Substitutions in an antibody Fv against a bacterial HTH-like domain-containing protein

The target was a bacterial HTH-like domain-containing protein: MTINELGTALGNLYHNAQEGEAVAMIHLFGIKYAKEIKEGRYNKKEIAKAAKMPESYGTEISKGVKLAQYVTVKEKIR

The starting Fv, numbered sequentially along each chain, was: VH: QVQLQETGGGLVQPGASMKLSCKASGFTYTVGSMYWVRQRPGQGLEWVAWIYLGNGNTDYNDKVKGRATITRDTSSNTAYLQMSSLTSEDTAVYYCARSDLFESYWGQGTTVTVSS VL: DIVLTQTPLTLPVSPGQRATISCRASQSLDYDDDENFQWYQQKPGQPPKLLVYWGSTLASGVPARFSGSGSGTDFTLTIHPVEPEDFATYFCQQDVQFPFTFGGGTKLEIK

Structure prediction before any mutation:
Amino acid sequence: MTINELGTALGNLYHNAQEGEAVAMIHLFGIKYAKEIKEGRYNKKEIAKAAKMPESYGTEISKGVKLAQYVTVKEKIR
Amino acid sequence: QVQLQETGGGLVQPGASMKLSCKASGFTYTVGSMYWVRQRPGQGLEWVAWIYLGNGNTDYNDKVKGRATITRDTSSNTAYLQMSSLTSEDTAVYYCARSDLFESYWGQGTTVTVSS
Amino acid sequence: DIVLTQTPLTLPVSPGQRATISCRASQSLDYDDDENFQWYQQKPGQPPKLLVYWGSTLASGVPARFSGSGSGTDFTLTIHPVEPEDFATYFCQQDVQFPFTFGGGTKLEIK
Repeated sequence: MTINELGTALGNLYHNAQEGEAVAMIHLFGIKYAKEIKEGRYNKKEIAKAAKMPESYGTEISKGVKLAQYVTVKEKIR
Repeated sequence: QVQLQETGGGLVQPGASMKLSCKASGFTYTVGSMYWVRQRPGQGLEWVAWIYLGNGNTDYNDKVKGRATITRDTSSNTAYLQMSSLTSEDTAVYYCARSDLFESYWGQGTTVTVSS
Repeated sequence: DIVLTQTPLTLPVSPGQRATISCRASQSLDYDDDENFQWYQQKPGQPPKLLVYWGSTLASGVPARFSGSGSGTDFTLTIHPVEPEDFATYFCQQDVQFPFTFGGGTKLEIK
């Protein structure tokens, strides 16, 4: 995935979130894409910028990436 | 389970080239990183090259930049390290390693000896 | 390049005692809210084995007697109690930026 594809995925989760769940969707993004982000060495602030979000939300992405050691996202892939 | 096997080591002459292979099994070629790390006799560990399997991005230690190429072949689950202009400073055990977020897998290493 | 300086170079201990290994980085390893620091164990004739990643997280199958701590420039690996199978060489490693670098190693020896 490219930086722009990661940004699009984040932006879709964040901007389509139900009321009160926007930050949780950033964490979900971090969990779901943890391998791509860490192994691809993407800068999380640049992902947030590509999603048209404040760069400070890179911290919330990082929280999601760290959570990936404990949890997986519920979908077809558990 | 992930397993890695290096091949291609041996005795080479100064100025020659080499191509090392790292065949992987037990993972899919979608994400993760592959590394080459070497260890000179009686010395510590030295990173040589990195490749991100997701997009093919690479980087190299300055000591080998310009004469080393790391590549991947997704159809055969194999990563390669090609180096030219070998010197005695390149004599080492060469390990390939895989990183997949929480997992680190290492091969047993292949020895390259550059005779003086 | 980020230089990692390990102390001591050689650490004699008896089984049952505590071993403490230090690694100091030439610059902060804090980047993008990450801990970009690992510990490896290497026994003679074997490849390195990951013990700790992200500064303090134990790799799968690593016994709880191993503990990583520290942040910024100063990192510590603690082994307590030391077991006979723990006599080996230990390396710290950073992946904040290219080139990735390792410490020079600490040899844990039987006293």

Every structure and effect reported here came from a model's prediction of the interface, not from measurement.

1. When heavy D100E + light D32N went into the starting design, the first reference, predicted affinity held about steady. Heavy Glu100 in CDR-H3 kept the salt bridge to target Lys35 but no longer packed against it. In CDR-L1, light Asn32 gave up a salt bridge to target Lys44 and added a hydrogen bond to the backbone of target Tyr42. Gains and losses may have cancelled, and the reference stayed.

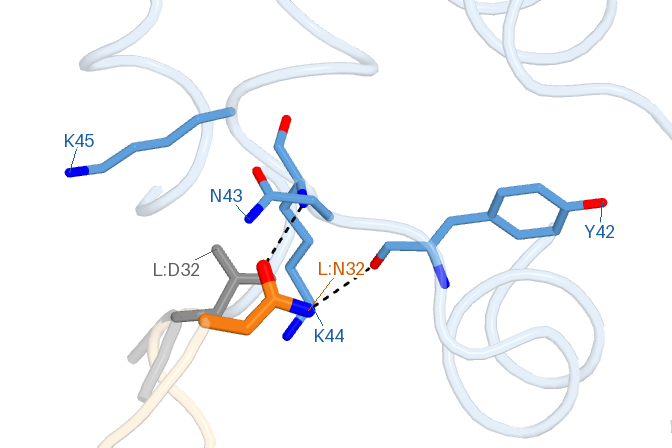
Light D32N beside target Tyr42, Asn43 and Lys44, with the old side chain gray, the new one orange and target residues blue. Only one of the repeated predictions is pictured each time, with dashes for its possible hydrogen bonds; a bond that most other predictions lack is treated as absent in the text.

2. If tested, heavy V31I + heavy D100E + light D33F was expected to come out level with the reference. Heavy Ile31 lay against target Lys35 and Glu36 as valine had, and heavy Glu100 kept the salt bridge. Light Phe33 exchanged a hydrogen bond to target Thr59 for broader packing over Lys45, Gly58 and Thr59, perhaps an even trade. Nothing was carried forward.

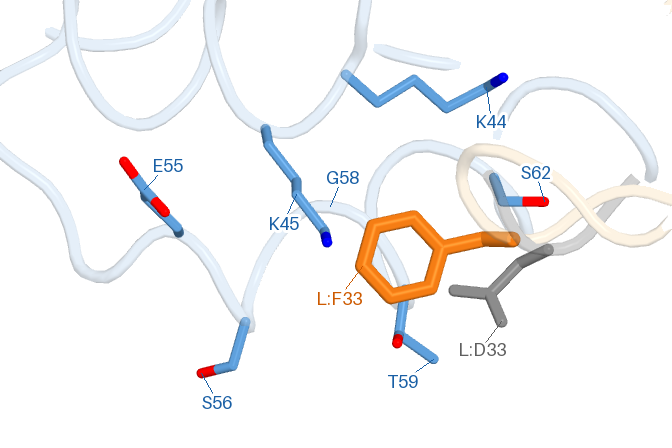
Light D33F beside target Lys45, Gly58, Thr59 and Ser62.

3. Per the model, heavy Y29S + heavy V31I probably boosted affinity, and this candidate became the reference. In CDR-H1, heavy Tyr29 had made no steady contact, and serine only grazed target Lys35. Heavy Ile31 covered the same target residues as valine, while heavy Asp100 lost its salt bridge to target Lys35. These contacts did not explain the gain.

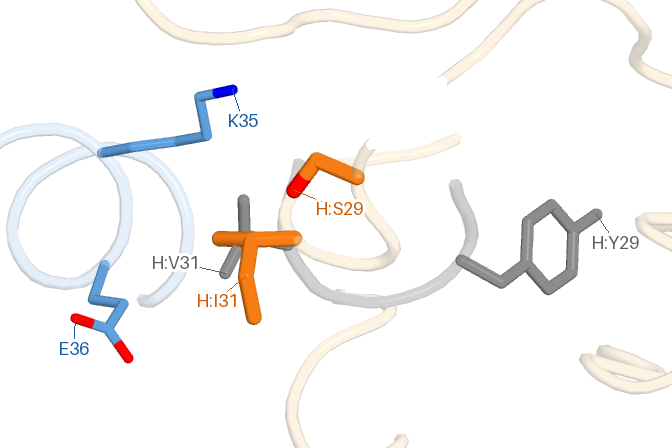
Heavy V31I and Y29S beside target Lys35 and Glu36.

4. Light D32N + light F37L + light V96A was expected to strengthen the complex, and all three were carried forward. Light Asn32 again traded its salt bridge for bonding to the backbone of target Tyr42 as well as Lys44. An amide can both donate and accept hydrogen bonds, which may suit this loop. Light residue 37 had no steady contact before or after, and light Ala96 lost a backbone bond to target Arg41. No single substitution could be credited, especially as D32N had been part of a level result in candidate 1.

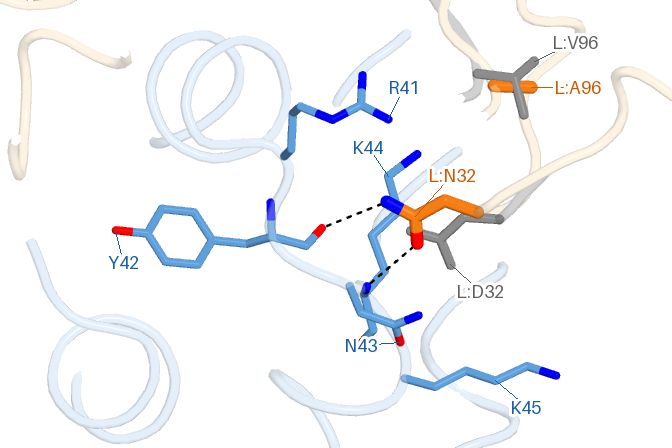
Light D32N and V96A beside target Arg41, Tyr42, Asn43 and Lys44.

5. With light D33F + light T57N in the binder, modelled affinity was much the same, and the reference stood. Light Phe33 replaced a hydrogen bond to target Ser62 with packing against target Lys44, Lys45, Gly58 and Thr59. In CDR-L2, light Asn57 lost threonine's faint contact with target Gln69. Light position 33 again appeared to accept either polar or nonpolar contacts.

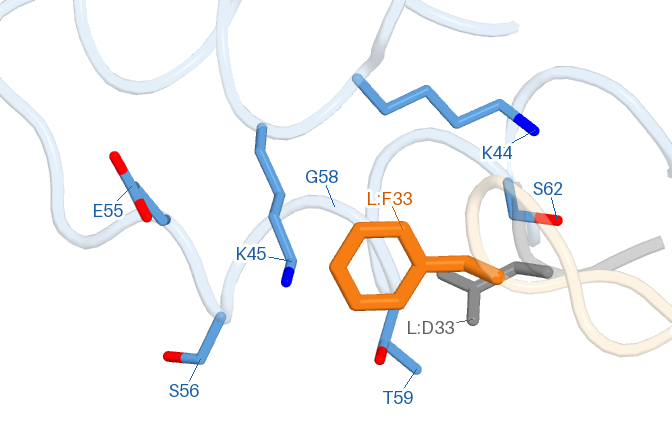
Light D33F beside target Lys44, Lys45, Gly58 and Thr59.

6. Put to the test, heavy W50M + heavy N55S was predicted to fall far behind the reference. In CDR-H2, heavy Trp50 had rested against target Arg41, and heavy Asn55 had hydrogen-bonded to target Tyr42. The candidate could not be placed reliably, so its contacts were unknown. Aromatic rings pair well with arginine's flat, charged group, and losing the indole may have mattered, as may shortening heavy residue 55.

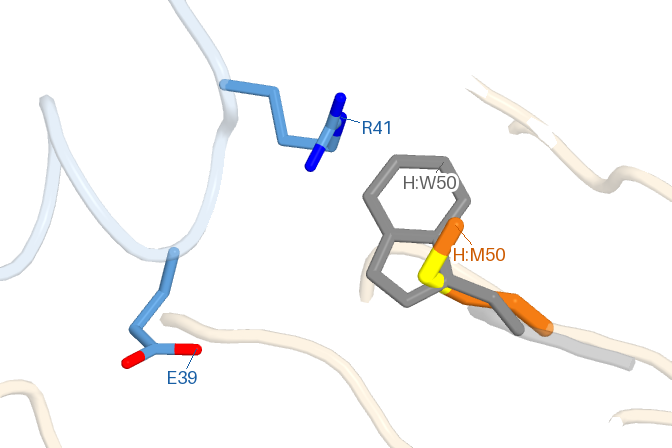
Heavy W50M, laid onto the earlier design's pose, beside target Glu39 and Arg41.

7. According to the model, heavy G32A + heavy D100E + light F100L probably did not alter affinity, and none was kept. Heavy Ala32, like glycine, only brushed target Glu39. The longer heavy Glu100 recovered the salt bridge to target Lys35, whereas light Leu100 in CDR-L3 lost most of phenylalanine's contact with target Arg41. One change may have offset the other.

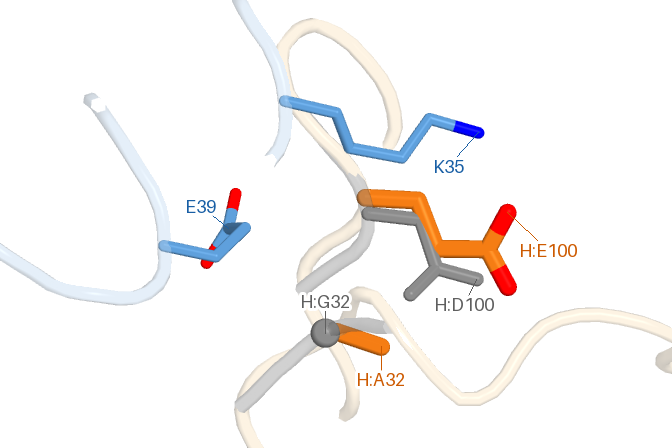
Heavy D100E and G32A beside target Lys35 and Glu39.

8. Heavy S29Y + light N32E + light D34P was expected to weaken the complex greatly. Light Glu32 hydrogen-bonded to target Asn43 but lost asparagine's hold on the backbone of target Tyr42 and Lys44. Light Pro34 removed a salt bridge to target Lys44, and the restored heavy Tyr29 made no steady contact. Disruption of CDR-L1 seemed the likeliest cause, since proline restricts the backbone and neighboring light Asp33 also let go of target Ser62.

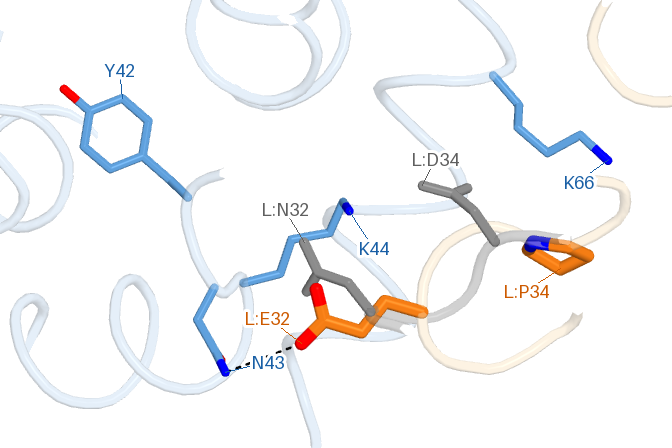
Light N32E and D34P beside target Tyr42, Asn43, Lys44 and Lys66.

9. When heavy Y52E + light Y31E + light W54L was introduced, predicted affinity fell sharply, and no trustworthy binding arrangement emerged. Heavy Tyr52 had covered target Glu39 and Gly40, light Trp54 had lain against target Lys38, Val65 and Lys66, and light Tyr31 had skimmed target Arg41 and Asn43. Removing these rings presumably cost packing, and heavy Glu52 may also have been repelled by target Glu39.

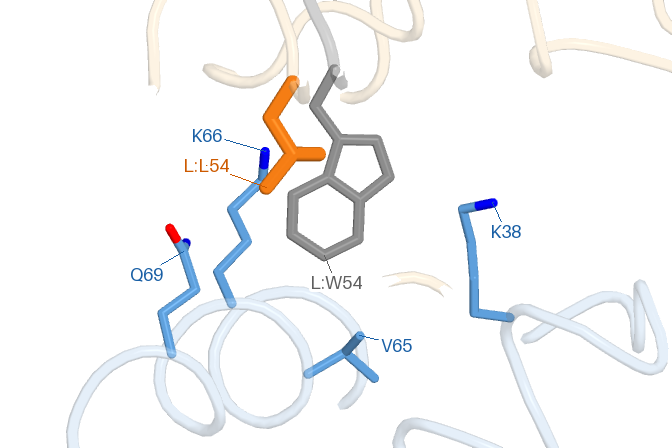
Light W54L, laid onto the earlier design's pose, beside target Lys38, Val65 and Lys66.

10. If tested, heavy Y52E + light N32S + light D33W was expected to trail the reference by a wide margin. Its position on the target was too uncertain to yield contacts. Glutamate again replaced the ring next to target Glu39, and light Ser32 may have been too short to reproduce asparagine's bonds to the target backbone. Light position 33 had tolerated phenylalanine, although the larger tryptophan could not be cleared of blame.

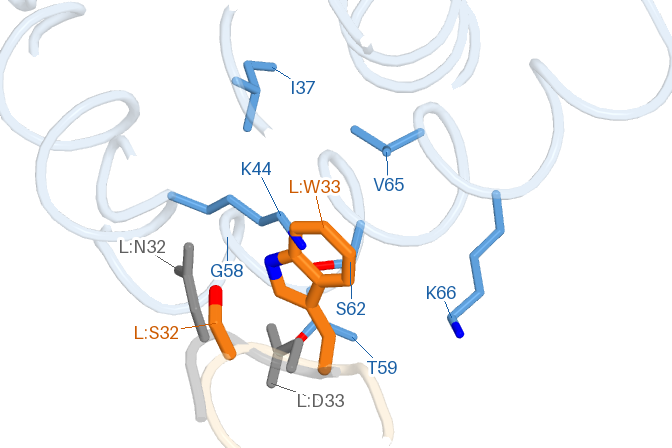
Light D33W and N32S, laid onto the earlier design's pose, beside target Lys44, Gly58, Thr59 and Ser62.

11. Per the model, heavy D100V + light W54E + light D95Q probably lowered affinity. Heavy Val100 packed against target Lys35, and light Gln95 preserved a backbone bond to target Arg41. Light Glu54 formed salt bridges with target Lys38 and Lys66 in place of tryptophan's packing across those lysines and Val65. The result suggested that this patch preferred a broad ring to charge pairing, which carries a cost in shedding water.

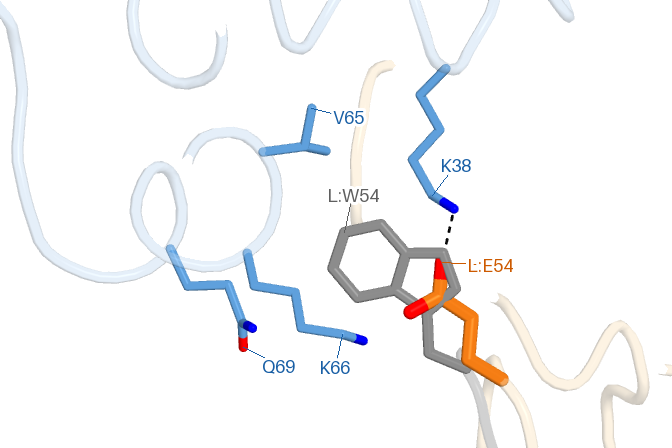
Light W54E beside target Lys38, Val65 and Lys66.

12. Heavy D100E + light D30F + light T57S was expected to strengthen the complex, and it became the reference. Heavy Glu100 formed a salt bridge with target Lys35, which aspartate had scarcely reached. Light Ser57 hydrogen-bonded to target Gln69, and light Tyr53 in the framework gained packing on the same residue. Light residue 30 had no steady contact in either form. Because D100E had appeared in three level candidates, the contacts at target Gln69 or an indirect effect of light Phe30 may have contributed.

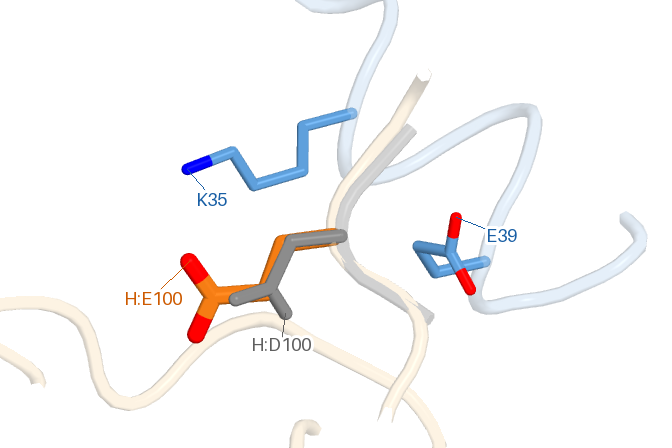
Heavy D100E beside target Lys35 and Glu39.

13. Once light D34Y + light D95E + light F100V entered the binder, computed affinity dropped steeply. Light Tyr34 packed against target Lys44, Ser62, Val65 and Lys66 but forfeited aspartate's salt bridges to those lysines. Light Glu95 added a salt bridge to target Arg41, while light Val100 lost contact with it. The new interactions apparently could not replace the charge between the lysines, the ring against the arginine, or both.

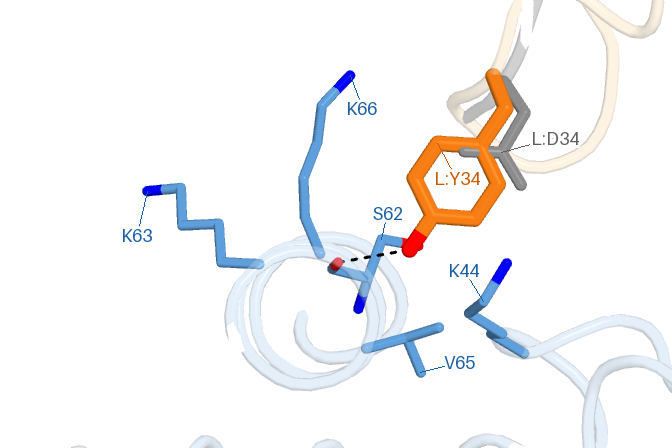
Light D34Y beside target Lys44, Ser62, Val65 and Lys66.

14. In a test, heavy Y52G + heavy F102H + light F100Y was predicted to finish far behind the reference. Heavy Gly52 had no side chain to cover target Glu39 and Gly40, and nearby heavy Asn55 lost its bond to target Tyr42. Heavy His102 still met target Gln69 but no longer Ala68. Light Tyr100 kept its packing on target Arg41 and added a hydrogen bond, so the heavy-chain losses seemed the likelier cause.

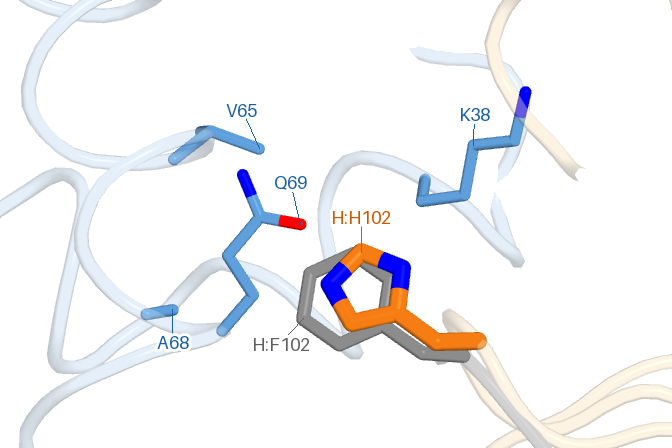
Heavy F102H beside target Ala68 and Gln69.

15. By the model's account, light N32I + light F98W + light F100V probably lowered affinity a great deal, leaving no dependable structure of the complex. Light Ile32 lacked the amide that had bonded to the backbone of target Tyr42 and Lys44. Light Phe98 and Phe100 had both pressed against target Arg41, and enlarging one while shrinking the other may have spoiled that fit.

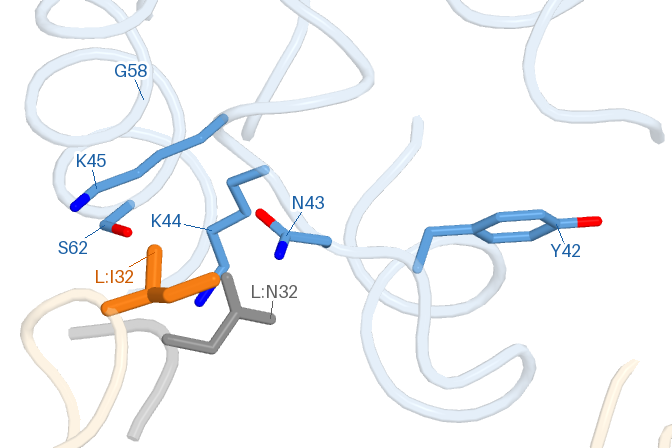
Light N32I beside target Tyr42, Asn43 and Lys44.

16. Heavy S99T + heavy L101V was expected to weaken the complex. Heavy Thr99 retained the hydrogen bond to target Glu39. The shorter heavy Val101 lost leucine's packing on target Ala34 and its backbone bond to target Lys38, and light Trp54 also stopped packing against that lysine. Leucine's reach may have mattered, or the β-branched replacements may have fitted poorly in CDR-H3.

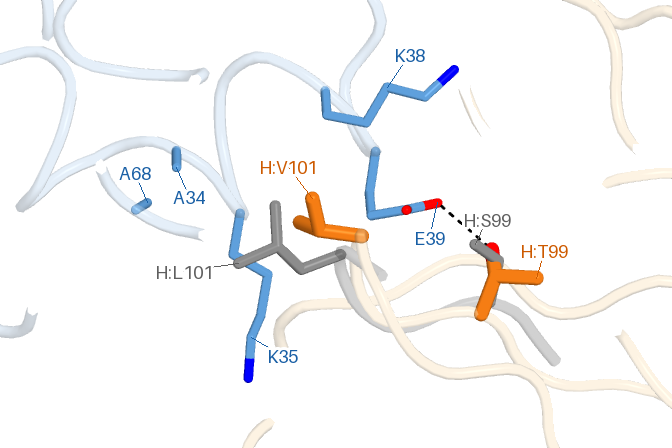
Heavy L101V and S99T beside target Ala34, Lys35, Lys38 and Glu39.

17. When heavy S99A + light D33L + light D95K went into the binder, predicted affinity held, and the reference was retained. Heavy Ala99 lost the hydrogen bond to target Glu39. Light Leu33 traded its hydrogen bonds for packing on target Lys44, Gly58 and Ser62. Light Lys95 still bonded to target Arg41 through its own backbone, which may explain why the charge reversal was tolerated.

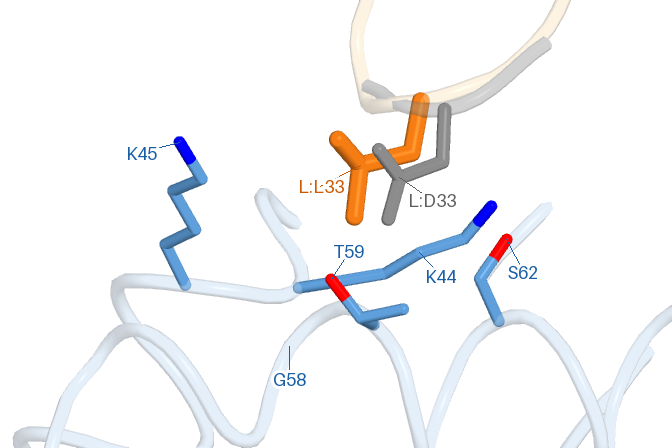
Light D33L beside target Lys44, Gly58 and Ser62.

Candidate 12 was the best design overall, with a confidently modelled interface and much stronger predicted binding than the start. It carried heavy Y29S + V31I + D100E and light D30F + D32N + F37L + T57S + V96A.

Its sequence was: VH: QVQLQETGGGLVQPGASMKLSCKASGFTSTIGSMYWVRQRPGQGLEWVAWIYLGNGNTDYNDKVKGRATITRDTSSNTAYLQMSSLTSEDTAVYYCARSELFESYWGQGTTVTVSS VL: DIVLTQTPLTLPVSPGQRATISCRASQSLFYNDDENLQWYQQKPGQPPKLLVYWGSSLASGVPARFSGSGSGTDFTLTIHPVEPEDFATYFCQQDAQFPFTFGGGTKLEIK

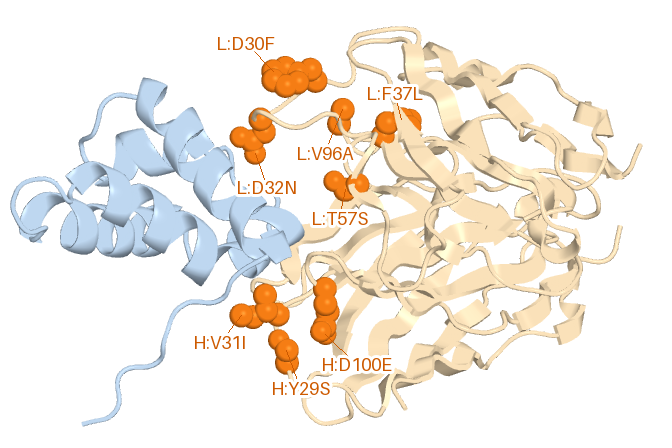
The whole final complex, with the target pale blue, the binder pale orange and side chains that differ from the start as orange spheres.

The predictions favored aromatic cover at the main contact sites: heavy Trp50 with light Phe98 and Phe100 around target Arg41, heavy Tyr52 over target Glu39 and Gly40, light Trp54 across target Lys38, Val65 and Lys66, and heavy Phe102 at target Ala68 and Gln69. Heavy Leu101 supplied aliphatic reach along the helix bearing target Ala34 and Lys38. The favored polar groups were an amide at light 32 for the target's loop backbone, a carboxylate at light 34 between target Lys44 and Lys66, a glutamate at heavy 100 for target Lys35, and a small hydroxyl side chain at light 57 for target Gln69.

Substitutions always came in groups, so each preference remained an inference. Light 33 appeared to tolerate phenylalanine or leucine, light 95 lysine, light 100 leucine and heavy 99 alanine. The predictions argued against removing the rings at heavy 50, heavy 52 or light 54, replacing light Asn32 or Asp34, and shortening heavy 101 or light 100 to valine.